Changing a minibinder against a nucleoside triphosphate pyrophosphatase

The target was a nucleoside triphosphate pyrophosphatase from the Patescibacteria group.

Target sequence: MNRKIILASQSPQRRNLMKSLNIDFEVIPADIDEQAVVAADPKVRAGLVAEAKAREVQKKYPQDIIIAADTYIVLDGETLEKPVDLEEAREMLRKQSGRSMSEMTGFCYLDLKSGIEVVTTAVAEVEFRELSEAEIEQYVTTQPVMTWSAAFCPAYDSGATLIKSINGSFTGFTHGLPLEELIPLLQQSKVL

Starting binder sequence: MSKEEIIKKIIEPIQRENVYVYEKIQEYEASDDDSDDVEKKIEALKFIYNQNTDILKELLELLE

Computed backbone of the complex, before any changes:
Amino acid sequence: MNRKIILASQSPQRRNLMKSLNIDFEVIPADIDEQAVVAADPKVRAGLVAEAKAREVQKKYPQDIIIAADTYIVLDGETLEKPVDLEEAREMLRKQSGRSMSEMTGFCYLDLKSGIEVVTTAVAEVEFRELSEAEIEQYVTTQPVMTWSAAFCPAYDSGATLIKSINGSFTGFTHGLPLEELIPLLQQSKVL
Amino acid sequence: MSKEEIIKKIIEPIQRENVYVYEKIQEYEASDDDSDDVEKKIEALKFIYNQNTDILKELLELLE
Repeated sequence: MNRKIILASQSPQRRNLMKSLNIDFEVIPADIDEQAVVAADPKVRAGLVAEAKAREVQKKYPQDIIIAADTYIVLDGETLEKPVDLEEAREMLRKQSGRSMSEMTGFCYLDLKSGIEVVTTAVAEVEFRELSEAEIEQYVTTQPVMTWSAAFCPAYDSGATLIKSINGSFTGFTHGLPLEELIPLLQQSKVL
Repeated sequence: MSKEEIIKKIIEPIQRENVYVYEKIQEYEASDDDSDDVEKKIEALKFIYNQNTDILKELLELLE
């Protein structure tokens, strides 16, 4: 029986990136209480959340490859969550304007057959352009900003227009899935 | 109607509808159900989303 590759995430950005690899995979979301995962360091917590997702799915699919991720946005030591309304989305973008923030993607790869268990966190340091009020208003009004942490998503064309520079994990930032970690592991598993 | 009233009474309700529509598209696209019925629902939701987005862009230009 051919083992499967399972993406343990509902993220459309992660799913779309996986599709670009031209490999067969299934989406099986993890059912965990992410708030029960506690760590003082957001970088550590992101890895622990990704691991918890992967381990939950592994219970049902112990012989399959399981890939999980979790994303945190940190500005000035504070985690930025999804805005509750459009005014909070505007304020979040104003806070990020002309500033740098850390995008952290916890990543877990489990392949029991190959003896591979990886838990890590990929980081991108991201600098925003100076944003005008008109740019903020257009972005907030025309994009589903309340569905995204920190009120933006770089995987869509208009999200990229807000960014001045990126240093670190490219696809960790753009899609919430670090290909620089994933591709070598898929090769080790001999499924890429 | 004032600029602020247009924003609160017209723009914001359409934007909130688009958030709902976007979330429904994501739910259907994330599921294992690839039936023709689900595909038709996704296409209808995408049509609504794109139409609302165009309206929002036009309204913002008129307020400039």

All structures and outcomes described here are computed predictions, unverified by experiment.

The first variant, K8R+E17K, had a favorable predicted effect on binding. Neither original residue, both in the binder's first helix, had held a steady contact. Arg8 formed a salt bridge with the target's Glu137, though it also came near the like-charged Arg90, while Lys17 stayed out of contact. The bridge is a plausible explanation, but neither change was tried alone. Both were carried forward as the parent sequence.

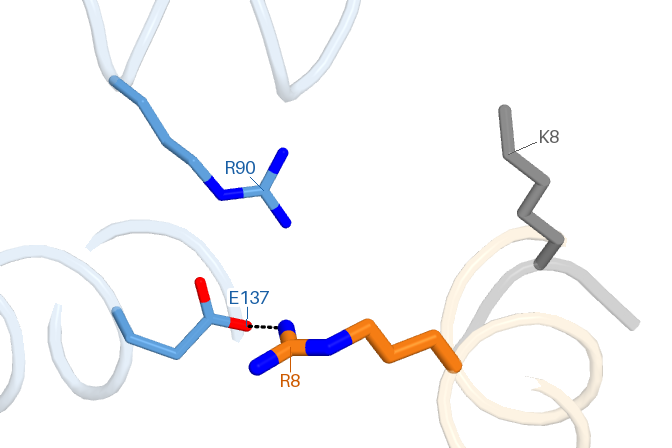
K8R beside the target's Arg90 and Glu137, with the old side chain in gray, the new one in orange and target residues in blue. In every panel, a dashed line is a polar contact in that particular model; a bond that most other predictions lack is treated as absent in the text.

When T53V was introduced in the second helix, the predicted verdict was no change. Valine turned a glancing contact with the target's Thr142 into proper packing, and the binder's Tyr49 gained a hydrogen bond to that residue's backbone. These gains brought no clear benefit, and the parent sequence stayed.

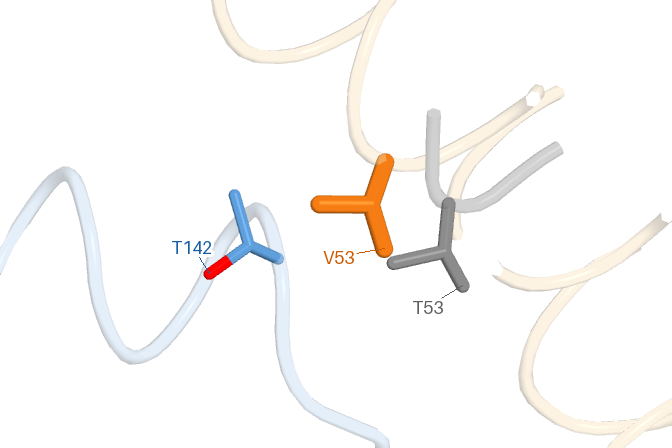
T53V and the target's Thr142.

The binder bearing Y49N was predicted to engage the target less tightly than the parent sequence. Tyr49, in the second helix, had only brushed the target's Thr142, Gln143, Pro144 and Asp157, yet with asparagine the binder could not be placed reliably. The ring may have mattered more than its light contacts suggested.

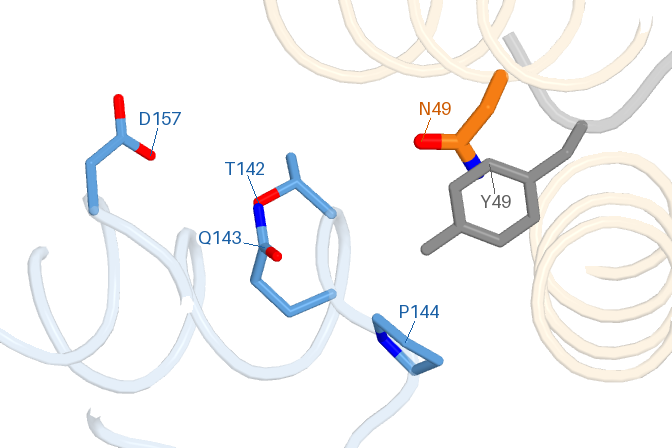
Y49N with the target's Thr142, Gln143, Pro144 and Asp157.

Next came A30L+L60Y, which was expected to bind far more weakly. In the binder, Ala30 had grazed the target's Gln10 and Arg15, and Leu60 had rested against the target's Gln138 and Thr141. Both changes added bulk and no dependable pose emerged, so the pair alone could not show which was responsible.

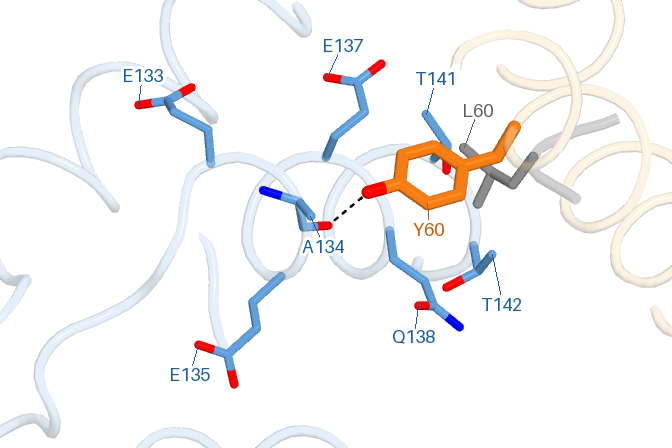
L60Y beside target residues including Glu137, Gln138, Thr141 and Thr142.

For L60Y by itself, predicted affinity declined sharply, again without a trustworthy pose. This change was therefore enough to account for the preceding loss. A long, rigid tyrosine probably did not fit where leucine had met the target's helix at Gln138 and Thr141.

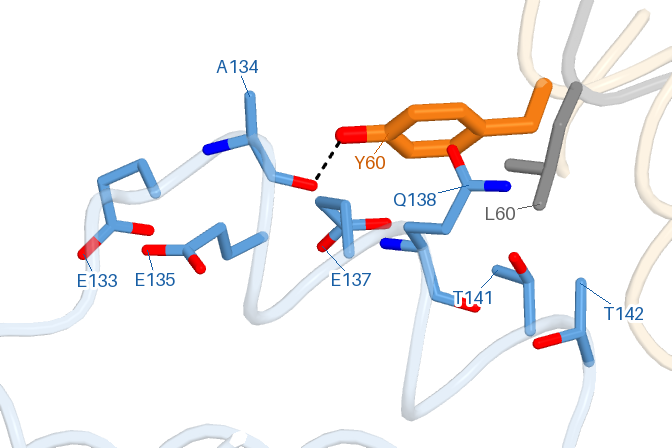
L60Y with the target's Gln138, Thr141 and their neighbors.

The model indicated impaired binding for Q15Y+A30L. The binder's Gln15, in the first helix, had lain against the target's Leu86 and Thr141 while hydrogen bonding to the backbone of Val140 and Gln143. Tyrosine would struggle to reproduce that amide's bonds, but the pose was uncertain and A30L may have contributed.

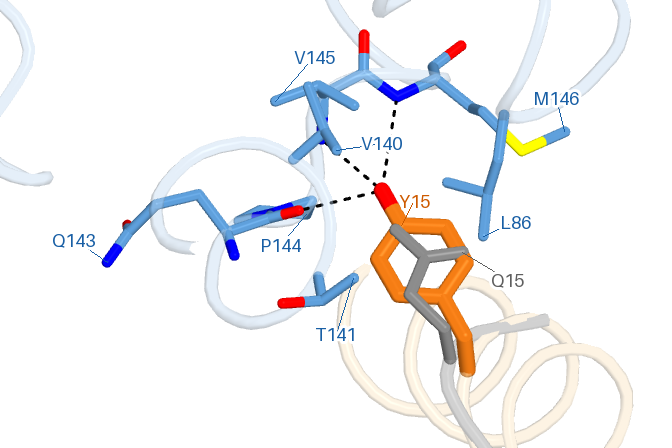
Q15Y among target residues including Leu86, Val140, Thr141 and Gln143.

R16Y was neutral for predicted binding. The binder's Arg16 had only skimmed the target's Met146, whereas tyrosine settled against both Met146 and Leu86. An aromatic ring suits such hydrophobic neighbors, but the added contact gave no advantage and the change was not kept.

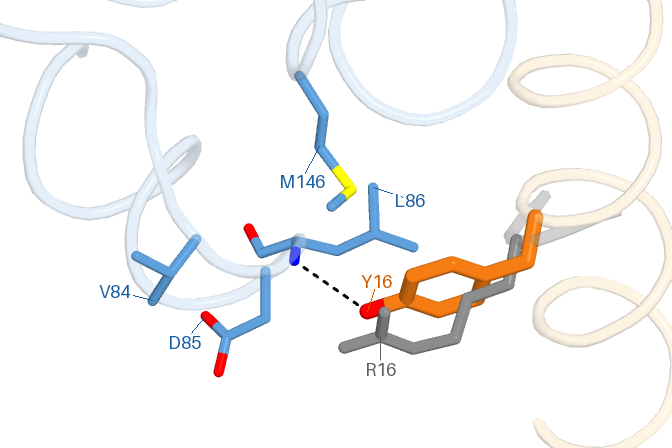
R16Y with the target's Val84, Asp85, Leu86 and Met146.

With Y22G+L56I, the predicted verdict was severe impairment. The binder's Tyr22 had covered the target's Pro144 and Thr147, and its Leu56 had leaned on the target's Thr141. The variant had no reliable placement. Glycine removes the whole ring and tends to loosen helices, making it the likelier cause, though this pair could not establish that.

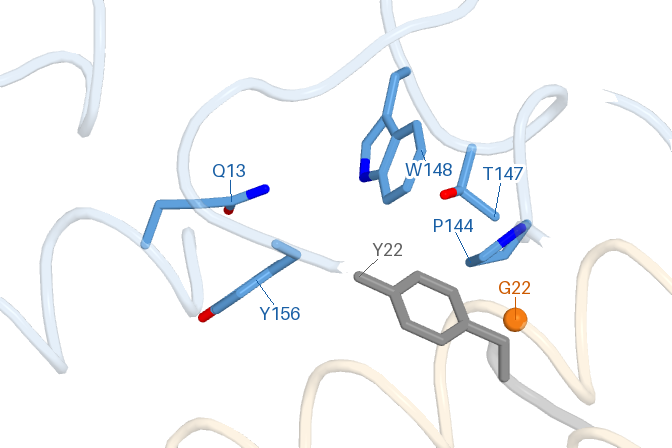
Y22G with the target's Gln13, Pro144, Thr147, Trp148 and Tyr156.

The binder carrying K57L was predicted to hold the target more tightly and became the parent sequence. Lys57, in the second helix, had scarcely reached the target's Thr142, while leucine nestled against both Thr142 and Gln138. The binder's Thr53 also closed onto Thr142, and its Tyr49 hydrogen bonded to that residue's backbone. A compact nonpolar side chain seemed to seat this helix better.

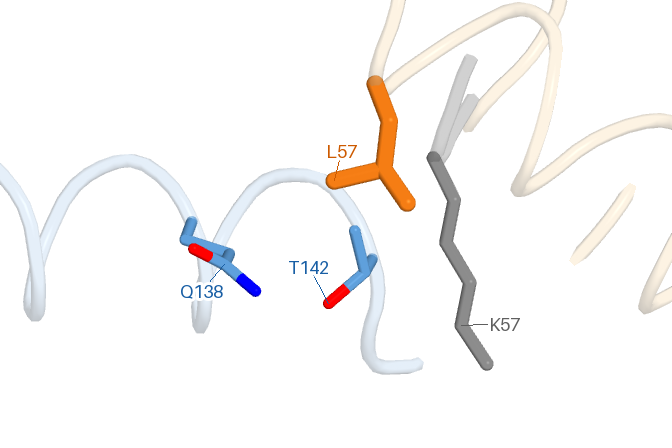
K57L with the target's Gln138 and Thr142.

I11E, in the first helix, was expected to bind about as strongly as the parent sequence. Isoleucine had lightly touched the target's Leu86 and Thr141. Glutamate lay against Leu86 and formed a salt bridge with the target's Arg90, but also approached its negatively charged Glu137, and the binder's Gln15 and Leu60 lost contact with Thr141. Gains and losses may have canceled, and Ile11 stayed.

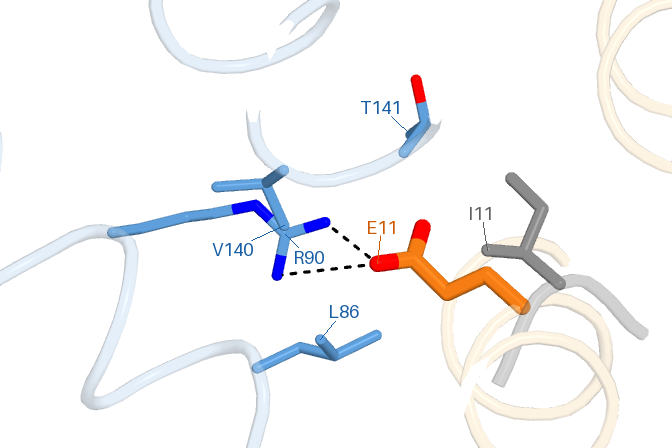
I11E with the target's Leu86, Arg90, Val140 and Thr141.

For L56I alone, predicted affinity improved greatly, and the change joined the parent sequence. Both isomers sat against the target's Thr141, but the surroundings adjusted. The binder's Ile11 gained contact with Thr141 and its Gln15 with Met146, while its Tyr22 left Trp148 and its Leu60 left Thr141. Isoleucine's branching may have improved the fit, although these exchanges do not explain so large a gain. The result also pointed to Y22G as the problem in the earlier pair.

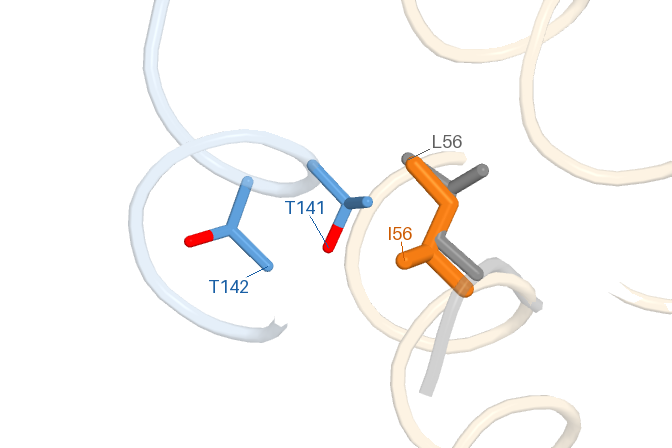
L56I with the target's Thr141 and Thr142.

The model reported weaker binding for Q26E. Like glutamine, glutamate at this first-helix position rested on the target's Pro12, and it added a salt bridge with the target's Arg15. The contacts do not explain the loss, though the cost of stripping water from a charged group might.

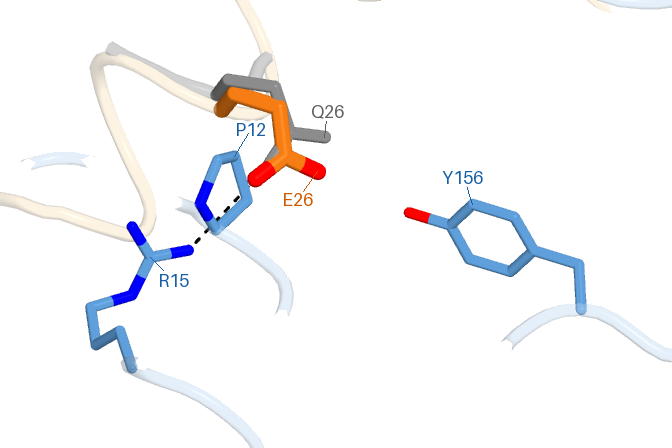
Q26E with the target's Pro12, Arg15 and Tyr156.

Q15N had a strongly unfavorable predicted effect and left the pose unresolved. Asparagine keeps the amide but is one carbon shorter. It probably could not reach the backbone of the target's Val140 and Gln143 while also lying against Leu86, Thr141 and Met146, as glutamine had.

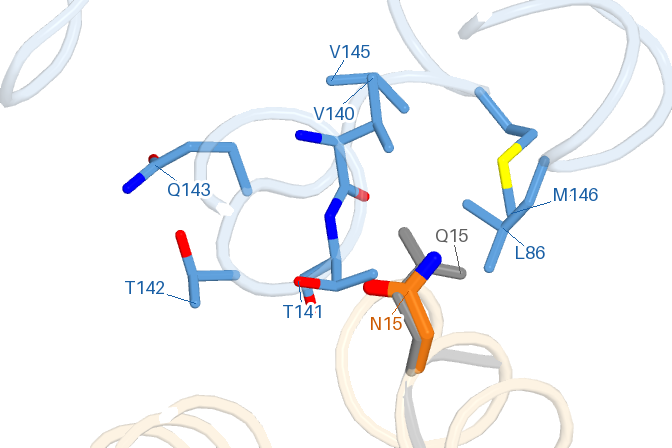
Q15N, laid onto the parent sequence's pose, with target residues including Leu86, Val140, Thr141, Gln143 and Met146.

When V21I+T53V was introduced, the predicted verdict was improvement, and both changes were kept. Binder position 21 had no steady target contact before or after, and Val53 met the target's Thr142 as threonine had. Elsewhere, the binder's Glu29 gained a salt bridge with the target's Arg15. T53V had been neutral in an earlier parent sequence, so the gain could reflect V21I, the newer background or the combination.

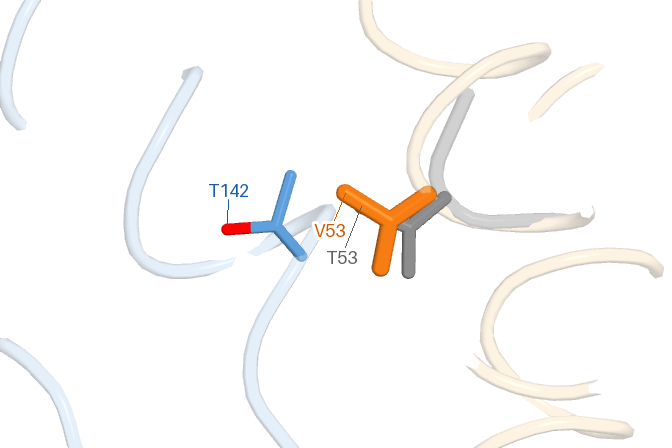
T53V beside the target's Thr142.

The binder bearing I11V+R16V was predicted to engage the target far less tightly. Val11 still touched the target's Thr141, but Val16 gave up arginine's faint contacts with Val84 and Met146. The binder's Gln15 lost Met146, and its Val19 traded Pro144 for Met146. Valine is a poor helix former, so adding it twice may have unsettled the first helix, but neither change was isolated.

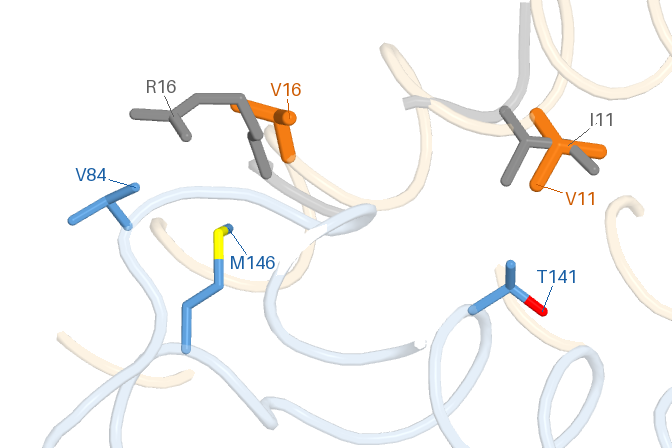
I11V+R16V with the target's Val84, Thr141 and Met146.

E29L was expected to bind much more weakly than the parent sequence. The binder's Glu29 had formed a salt bridge with the target's Arg15, which leucine merely grazed. Losing that charge pair was the likely cause.

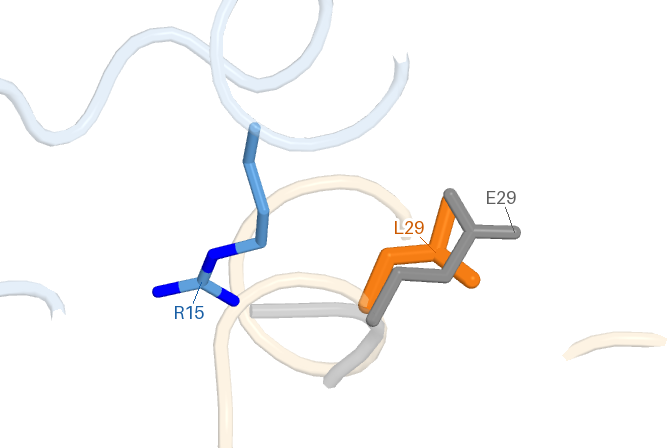
E29L and the target's Arg15.

For Y22S, predicted affinity fell steeply. The binder's Tyr22 had spanned the target's Pro144, Thr147 and Tyr156, whereas serine held no steady contact. The pose shifted, and the binder's Val19, Glu23 and Glu29 lost their respective contacts with Pro144, Thr147 and Arg15. The large ring appeared to anchor the first helix.

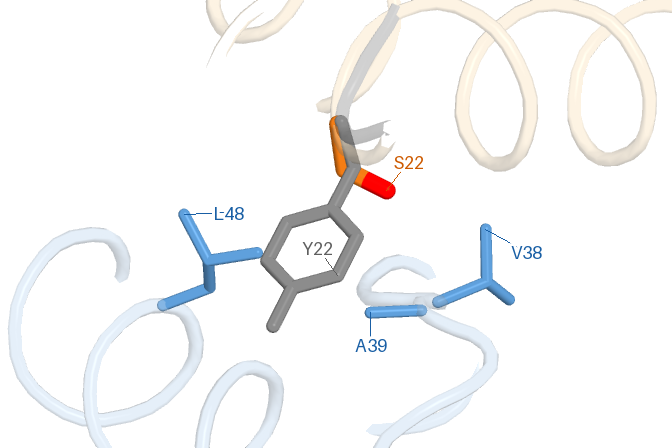
Y22S, with the old binder laid onto the new pose, and the target's Val38, Ala39 and Leu48.

The best design combined K8R+E17K+V21I+T53V+L56I+K57L. It was predicted to bind far better than the starting binder, with a confidently modelled interface.

Final binder sequence: MSKEEIIRKIIEPIQRKNVYIYEKIQEYEASDDDSDDVEKKIEALKFIYNQNVDIILELLELLE

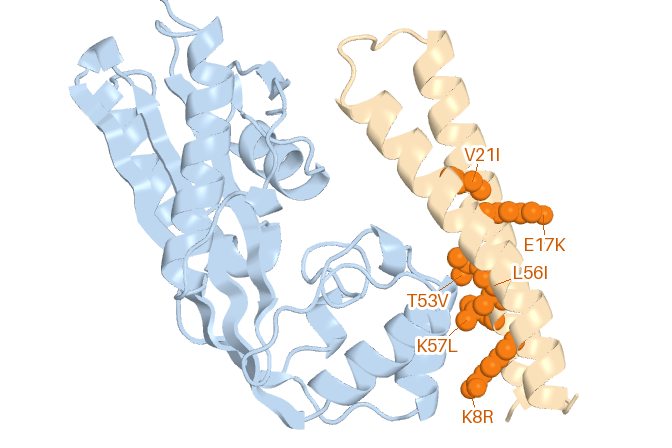
The final complex, with the target in pale blue, the binder in pale orange and side chains that differ from the start as orange spheres.

The predictions favored a binder built around the target's stretch from Glu137 to Thr147. On the binder's first helix, they favored glutamine at position 15, long enough to reach the backbone of Val140 and Gln143, and a large ring at position 22, over Pro144, Thr147 and Tyr156. The target's Arg15 was best met by the binder's acidic Glu29 and neutral Gln26, and Arg8 offered a possibly useful partner for the target's Glu137. On the second helix, they favored keeping Tyr49 and presenting the aliphatic Val53, Ile56, Leu57 and Leu60 to the target's Gln138, Thr141 and Thr142, with the clearest gains at positions 56 and 57.

The predictions argued against shortening the binder's Gln15, Tyr22 or Tyr49, putting tyrosine at 60, adding a negative charge at 26, removing the one at 29, or placing valines at both 11 and 16. Extra packing or a new salt bridge did not by itself guarantee better predicted binding.